# A minibinder against a PIG-L domain-containing protein

The starting design was a helical minibinder of 69 residues, modelled against a PIG-L domain-containing protein from a Hyphomicrobiales bacterium.

Target sequence: MSDIPSILTASERVFIVAPHPDDETLGCGGLIAATVDRGGSVFTLFVTDGGASHPESSAWSRRRLVSERQKEAEEALAILGAADQPRAFLRLRDTEIPKPDSPQWQPLVSSVIKLLVEFDPDLVVLPWRRDPHCDHRDAHALVTSALDLAGSPAQCIEYAIWLDELGAEEDFPVVGEVERIEFPIGPKQSLKEAALQAHATQLGAIDKDAPGGFLLKPETVARLITPVETYFTPCA

Starting binder: VTIEEVYSELYELQEELEETDDIPYIYVEIEILKFRINRLKKEGGDKEEIEDLYDRLEDIKEKAKEKEQ

The two are predicted to dock like this:
């Protein structure tokens, strides 16, 4: 058995950044479950509300979908063993995370700083800096800015959701930028899959009422729900 | 943070809710206060005061939902 980095097996306060409700499960579900199982604390930050996933539904208004996705995320966390672990929902509209040059940026960064200071993580888990999806990149930029301004000593690792499926060559890590590390999740794989099922709206549950809406394809699920989770860590 | 500081923060947020159009900001501040109340409870804060803080936060959440409509 190869050695698993201690940041994955021994971190006490893990801060998970989820651009949309479901990313925490898809990218980090095993890590969340394992951290809570060993007595650690997990804070989960949901950056956007996910309300644009099914824009054409007459039965599922944007407001109804946002409410349902928050309930799904809370149920997923409960399945992972994190029902009593802290979380925050920023409720930004998906695709509309403020940019650094907007007037909304500094108040938002300040709010994230407050969360980081209050939780005091030793590990922060971010979406990949060049994920093909803009919300993943923007969430990465938001939280790294907050970490820098807070002077946080936390270690950071990154997870990719859309990189392998949709990434162009320039989206992938360049030589020397990061190391790929693997976290075997063992029996937590079944918890991760069960938690994913809680995100029912993203798995086709409302497709009758919203044809052409977003769907997590079976091949996407098969790529992300595996016996290991893959993270990128800075090179030493 | 102390219980007294959280009461002050709740009062300030309630006033800001009446004055601002920035509803996403209000929801962010609600989550921060929720985190602080949860921490006070975990650290053994007075049970009656903790319950009152949760009730006041819920009132603010209801007003924020009404303002969104």
């Amino acid at each position: 058995m190869s050695d698993i980095p201690s940041i994955l097996t021994a971190s006490e306060r893990v801060f998970i950044v989820a651009p949309h409700p479901d990313d925490e499960t898809l990218g980090c579900g095993g890590l969340i479950a394992a951290t809570v199982d060993r007595g650690g604390s997990v804070f989960t930050l949901f950056v956007t509300d996910g309300g644009a996933s099914h824009p054409e539904s007459s039965a599922w208004s944007r407001r109804r979908l946002v409410s349902e996705r928050q309930k799904e995320a809370e149920e997923a966390l409960a399945i992972l063993g994190a029902a009593d672990q802290p979380r925050a929902f920023l409720r930004l509209r998906d695709t509309e995370i403020p940019k650094p040059d907007s007037p909304q940026w500094q108040p938002l960064v300040s709010s994230v700083i407050k969360l980081l200071v209050e939780f005091d993580p030793d590990l922060v888990v971010l979406p990949w800096r060049r994920d093909p999806h803009c919300d993943h990149r923007d969430a990465h930029a938001l939280v790294t800015s907050a970490l820098d301004l807070a002077g946080s000593p936390a270690q950071c690792i990154e997870y990719a959701i859309w990189l392998d499926e949709l990434g162009a060559e320039e989206d992938f890590p360049v030589v020397g930028e990061v190391e790929r590390i693997e976290f075997p999740i063992g029996p937590k794989q079944s918890l991760k899959e069960a938690a994913l099922q809680a995100h029912a709206t993203q798995l086709g549950a409302i497709d009758k009422d919203a044809p052409g809406g977003f769907l997590l394809k079976p091949e996407t699920v098969a790529r992300l729900i595996t016996p290991v989770e893959t993270y990128f860590t800075p090179c030493a | 943070v102390t219980i007294e500081e959280v009461y002050s923060e709740l009062y300030e947020l309630q006033e800001e809710l009446e004055e601002t159009d920035d509803i996403p900001y209000i929801y962010v501040e609600i989550e921060i206060l929720k985190f602080r109340i949860n921490r006070l409870k975990k650290e053994g804060g007075d049970k009656e005061e903790i319950e009152d803080l949760y009730d006041r936060l819920e009132d603010i959440k209801e007003k924020a939902k009404e303002k969104e409509q």

All structures and binding effects described here were computed rather than measured.

The binder lay with helix 2 across a helix, strands and loops of the target. Binder Tyr27 rested on target Arg91, Val28 on Leu90, and Glu31 on Ala88 and Phe89. Binder Ile32 met target Ser111, Lys114 and Leu115, while Phe35 sat against Phe43, Pro86, Glu118 and Phe119. Binder Glu29 hydrogen-bonded to target Ser111 and paired with Lys114. Binder Arg36 formed a salt bridge with target Glu118, whose backbone accepted a hydrogen bond from Arg39.

Each design below carried one swap in the binder and was compared with the parent sequence, the best found up to then.

## Helix 3 and the middle of helix 2

Serine in place of Glu68, in helix 3, gave a predicted gain. The glutamate had only grazed target Arg63, and the serine held no lasting contact, but the pose shifted. Binder Pro24 reached target Leu92 and Leu108, Val28 traded Leu90 for Leu115, and Glu29 and Ile32 let go of Ser111. The new hydrophobic packing may account for the gain, though how the serine prompted it was unclear. This design became the parent sequence.

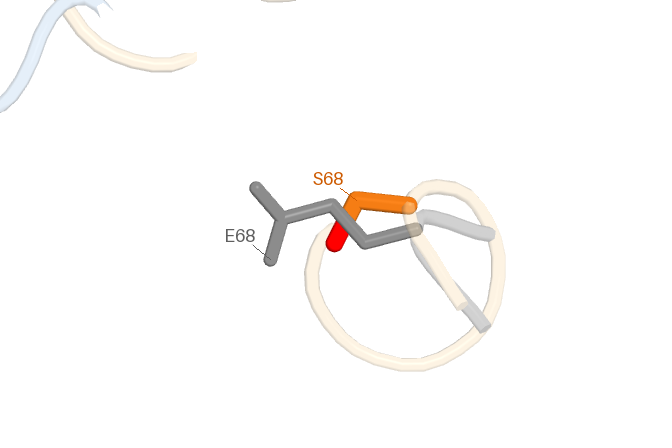
Serine in place of Glu68, with the old binder laid onto the new pose, the old side chain gray and the new one orange; target residues, blue in these close-ups, are too distant to be drawn. Throughout, dashed lines are the polar contacts of just the one model drawn; a bond that most other predictions lack is treated as absent in the text.

Alanine in place of Val28 brought a large predicted loss. The valine had packed against target Ser111 and Leu115, and with alanine the binder could not be placed reliably. A lone methyl group was probably too small to fill that space.

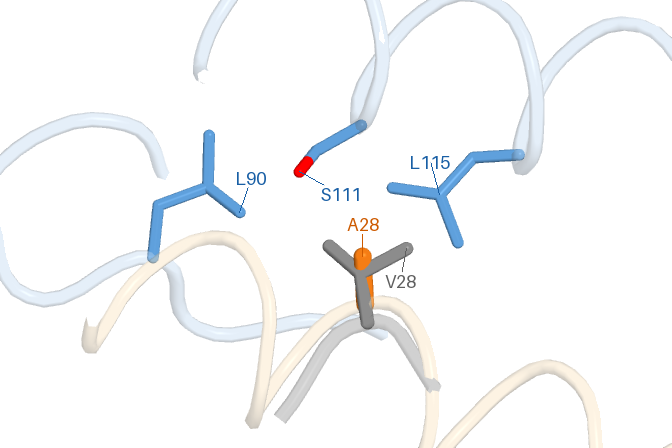
Alanine in place of Val28, with target Leu90, Ser111 and Leu115.

With aspartate in place of Lys61, in helix 3, the design was expected to be a much weaker binder. The lysine had made no stable contact, whereas the aspartate formed a salt bridge with target Arg91. However, binder Lys65 came near that same positive charge, and binder Pro24, Glu31 and Ile32 lost their packing on target Leu108, Arg87 and Glu118, respectively. The new ion pair apparently cost more than it returned.

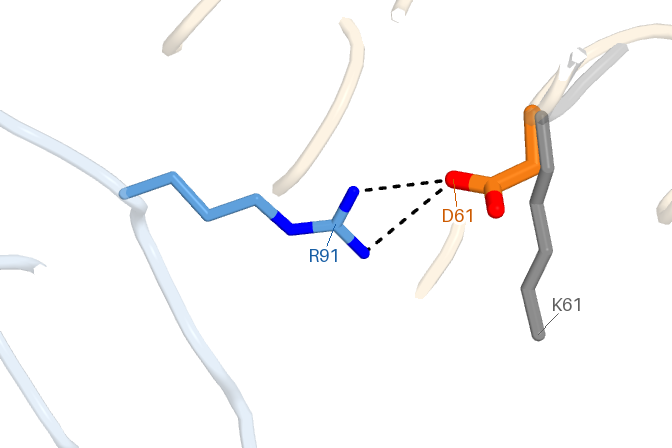
Aspartate in place of Lys61, with target Arg91 and the old binder laid onto the new pose.

A large predicted loss followed from alanine in place of Phe35. The ring had covered target Phe43, Pro86, Glu118 and Phe119, and without it no convincing pose emerged. This mostly hydrophobic patch seemed to need a substantial side chain.

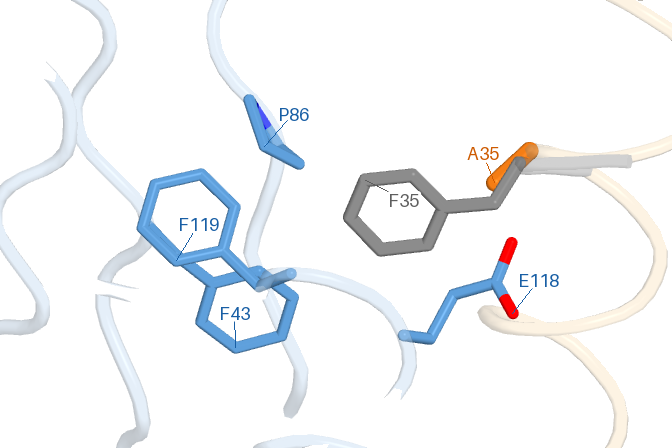
Alanine in place of Phe35, with target Phe43, Pro86, Glu118 and Phe119.

## Polar side chains along helix 2

Alanine in place of Glu29 was expected to make a stronger binder. The glutamate had formed a salt bridge with target Lys114, while the alanine had no steady partner, so the contacts did not explain the gain. Exposed salt bridges often contribute little, and alanine favors helices, which may have mattered more. The swap joined Ser68 in the parent sequence.

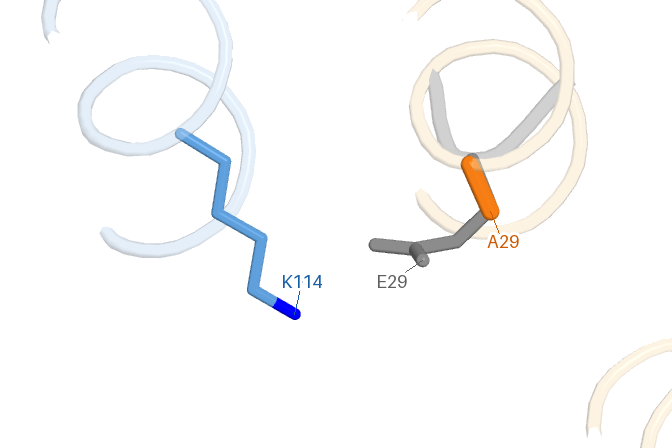
Alanine in place of Glu29, with target Lys114.

Phenylalanine in place of Tyr27 left predicted binding about the same. Either ring lay against target Arg91, suggesting that the hydroxyl added little, although binder Arg36 lost its packing on target Glu118. The parent sequence kept tyrosine.

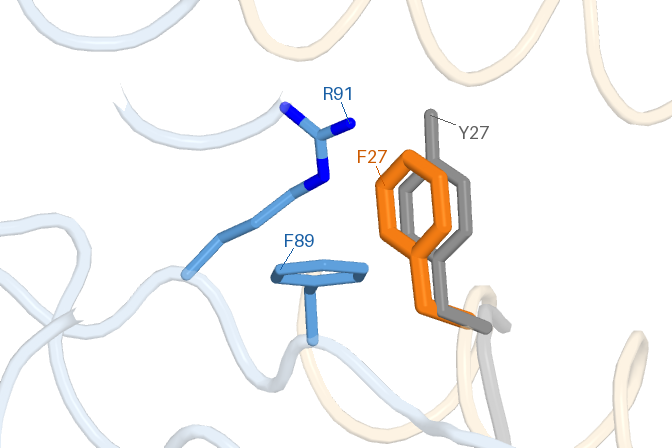
Phenylalanine in place of Tyr27, with target Phe89 and Arg91.

For histidine in place of Arg36, the result was a large predicted loss. Arginine had both packed against target Glu118 and paired with its charge; the histidine design had no dependable pose. Being shorter and mostly neutral, histidine probably could not maintain that salt bridge.

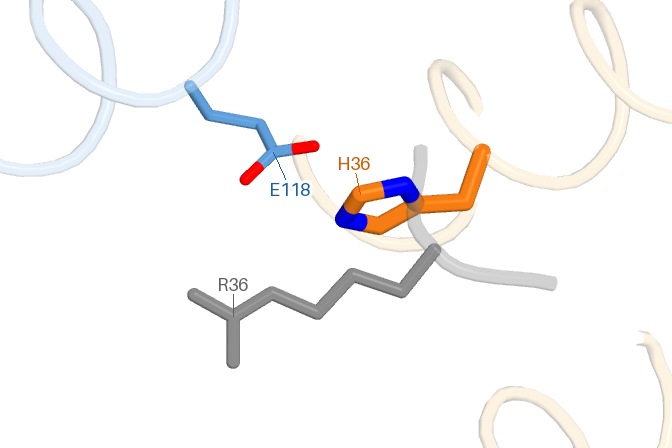
Histidine in place of Arg36, with target Glu118.

Lysine in place of Glu31 was expected to weaken binding greatly. The glutamate had nestled against the target strand at Arg87 and Ala88, and after the swap the binder's position became uncertain. A positive charge beside the target's arginine was a plausible cause.

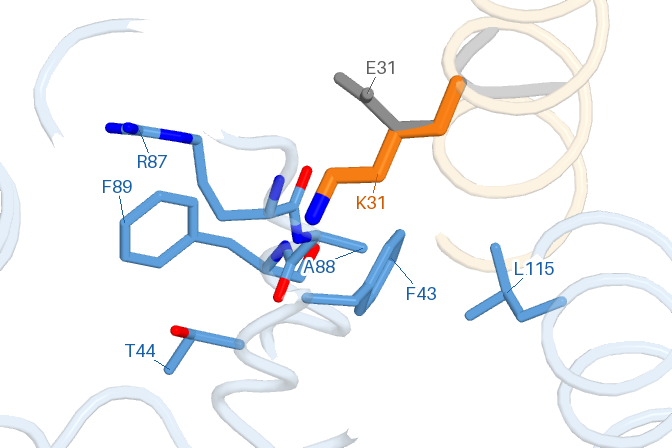
Lysine in place of Glu31, laid onto the earlier design's pose, with target Phe43, Thr44, Arg87, Ala88, Phe89 and Leu115.

## The start of helix 2 and the hydrophobic face

Glycine in place of Asp22, in the loop before helix 2, produced a large predicted loss. The aspartate had only brushed target Pro107, too little to explain why no trustworthy pose remained. Aspartate often caps the start of a helix, so flexible glycine may have loosened the binder itself.

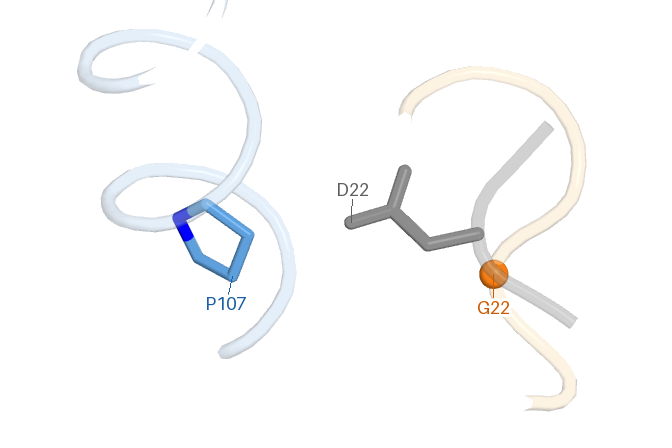
Glycine in place of Asp22, with target Pro107.

The design with leucine in place of Ile32 was expected to be a far weaker binder. Isoleucine had fitted against target Lys114, Leu115 and Glu118, while leucine gave no well-defined complex. The two are the same size, but leucine branches farther from the backbone, so shape was the likely problem.

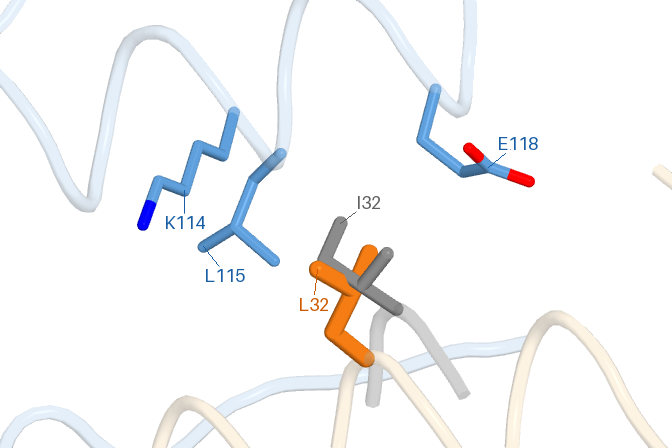
Leucine in place of Ile32, with target Lys114, Leu115 and Glu118.

Valine in place of Ile23 led to a large predicted loss. Isoleucine had leaned on target Arg91, a contact the shorter valine did not sustain, and neighbouring binder Pro24 came away from target Leu92 and Leu108. The extra carbon seemed to help seat this end of the helix.

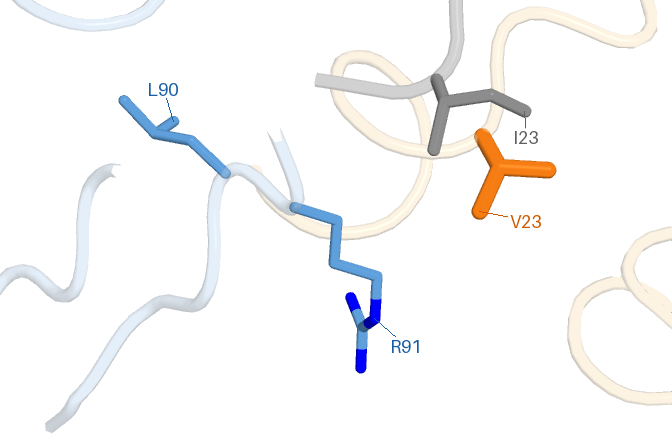
Valine in place of Ile23, with target Leu90 and Arg91.

With methionine in place of Phe35 came a predicted gain. Methionine kept the packing on target Phe43, Pro86 and Glu118 but gave up Phe119. Meanwhile, binder Glu31 gained contact with target Phe43 and a hydrogen bond to the backbone of Arg87. The flexible side chain perhaps covered the patch while letting Glu31 settle closer. Met35 was carried forward with Ala29 and Ser68.

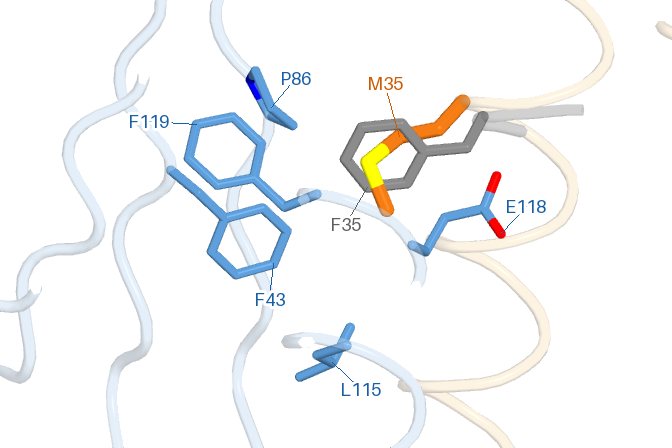
Methionine in place of Phe35, with target Phe43, Pro86, Leu115, Glu118 and Phe119.

Methionine in place of Val28 resulted in a large predicted loss. It still touched target Ser111 and Leu115, and binder Arg39 gained a hydrogen bond to the backbone of target Glu118. But binder Ile23 left target Arg91, and Pro24 left Leu90 and Leu92. The longer side chain probably propped up the start of the helix; together with the alanine result, this suggested a space close to valine's size.

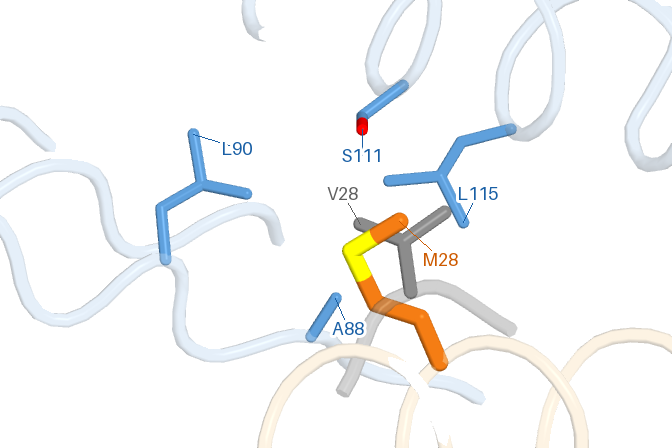
Methionine in place of Val28, with target Ala88, Leu90, Ser111 and Leu115.

## The face of helix 2 and the helix behind it

Phenylalanine in place of Tyr27, now alongside Met35, made no appreciable predicted difference. The ring again rested on target Arg91 with or without its hydroxyl, and tyrosine stayed.

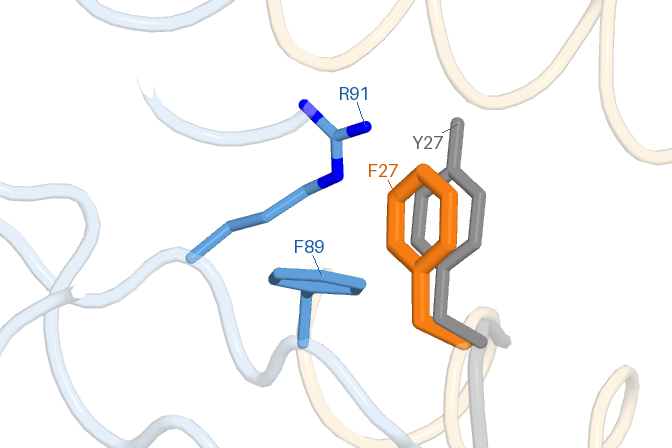
Phenylalanine in place of Tyr27, with target Phe89 and Arg91.

Lysine in place of Tyr54, in helix 3, was expected to bind about as well as the parent sequence. Neither residue engaged the target steadily, which fitted the outcome, although binder Ile32 lost touch with target Leu115. The swap was not kept.

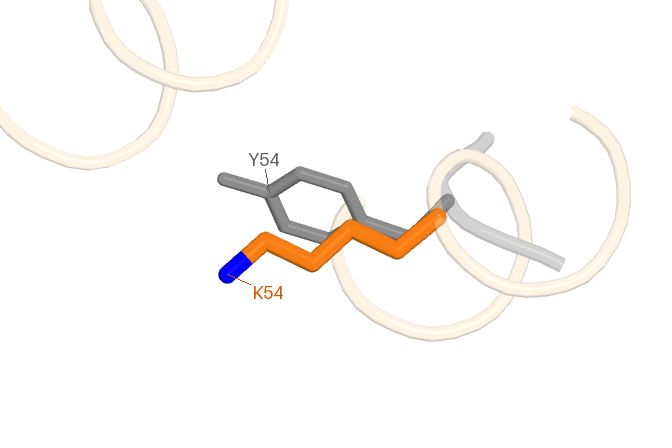
Lysine in place of Tyr54, with no target residue near enough to be drawn.

Predicted binding was essentially unchanged by valine in place of Ile32. Valine retained target Lys114 and Glu118 but not Leu115, and binder Glu31 lost its hydrogen bond to the backbone of target Arg87. Valine shares isoleucine's branch next to the backbone, which may be why it was tolerated where leucine was not. The parent sequence kept isoleucine.

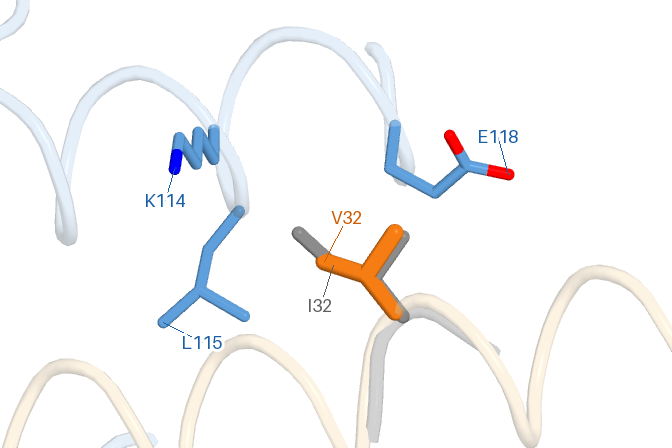
Valine in place of Ile32, with target Lys114, Leu115 and Glu118.

## The whole interface

The best design combined serine in place of Glu68, alanine in place of Glu29 and methionine in place of Phe35. It had a confidently modelled interface and was expected to be a much stronger binder than the starting design.

Final binder: VTIEEVYSELYELQEELEETDDIPYIYVAIEILKMRINRLKKEGGDKEEIEDLYDRLEDIKEKAKEKSQ

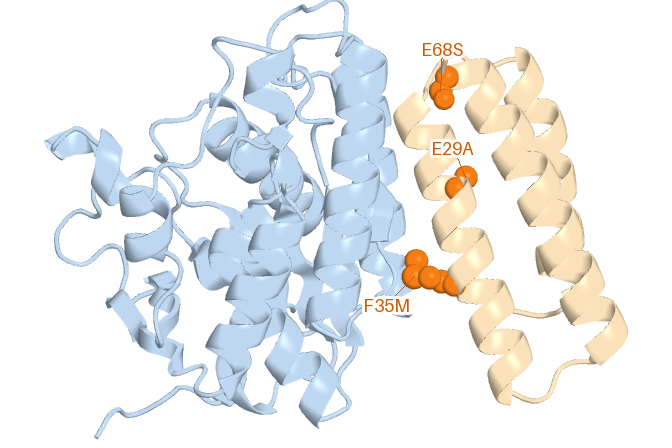
The whole final complex, with the target pale blue, the binder pale orange and the side chains that differ from the start as orange spheres.

The predictions favored one helix with closely fitted hydrophobic side chains. At its start, binder Ile23 and an aromatic ring at position 27 lay on target Arg91, with Pro24 against Leu90, Leu92 and Leu108. In the middle, they favored valine at 28 against target Ser111 and Leu115, isoleucine or valine at 32 against Lys114 and Glu118, and methionine over phenylalanine at 35 against Phe43 and Pro86.

Among the binder's polar residues, they favored keeping Asp22 before the helix, Glu31 beside target Arg87, and Arg36 paired with target Glu118, which Arg39 also bridged. Alanine at 29 and serine at 68 were preferred to glutamate despite having no steady target contact.

The predictions argued against glycine at binder position 22, valine at 23, alanine or methionine at 28, lysine at 31, leucine at 32, alanine at 35 and histidine at 36. They also disfavored aspartate at 61, whose added salt bridge came with poorer packing along helix 2.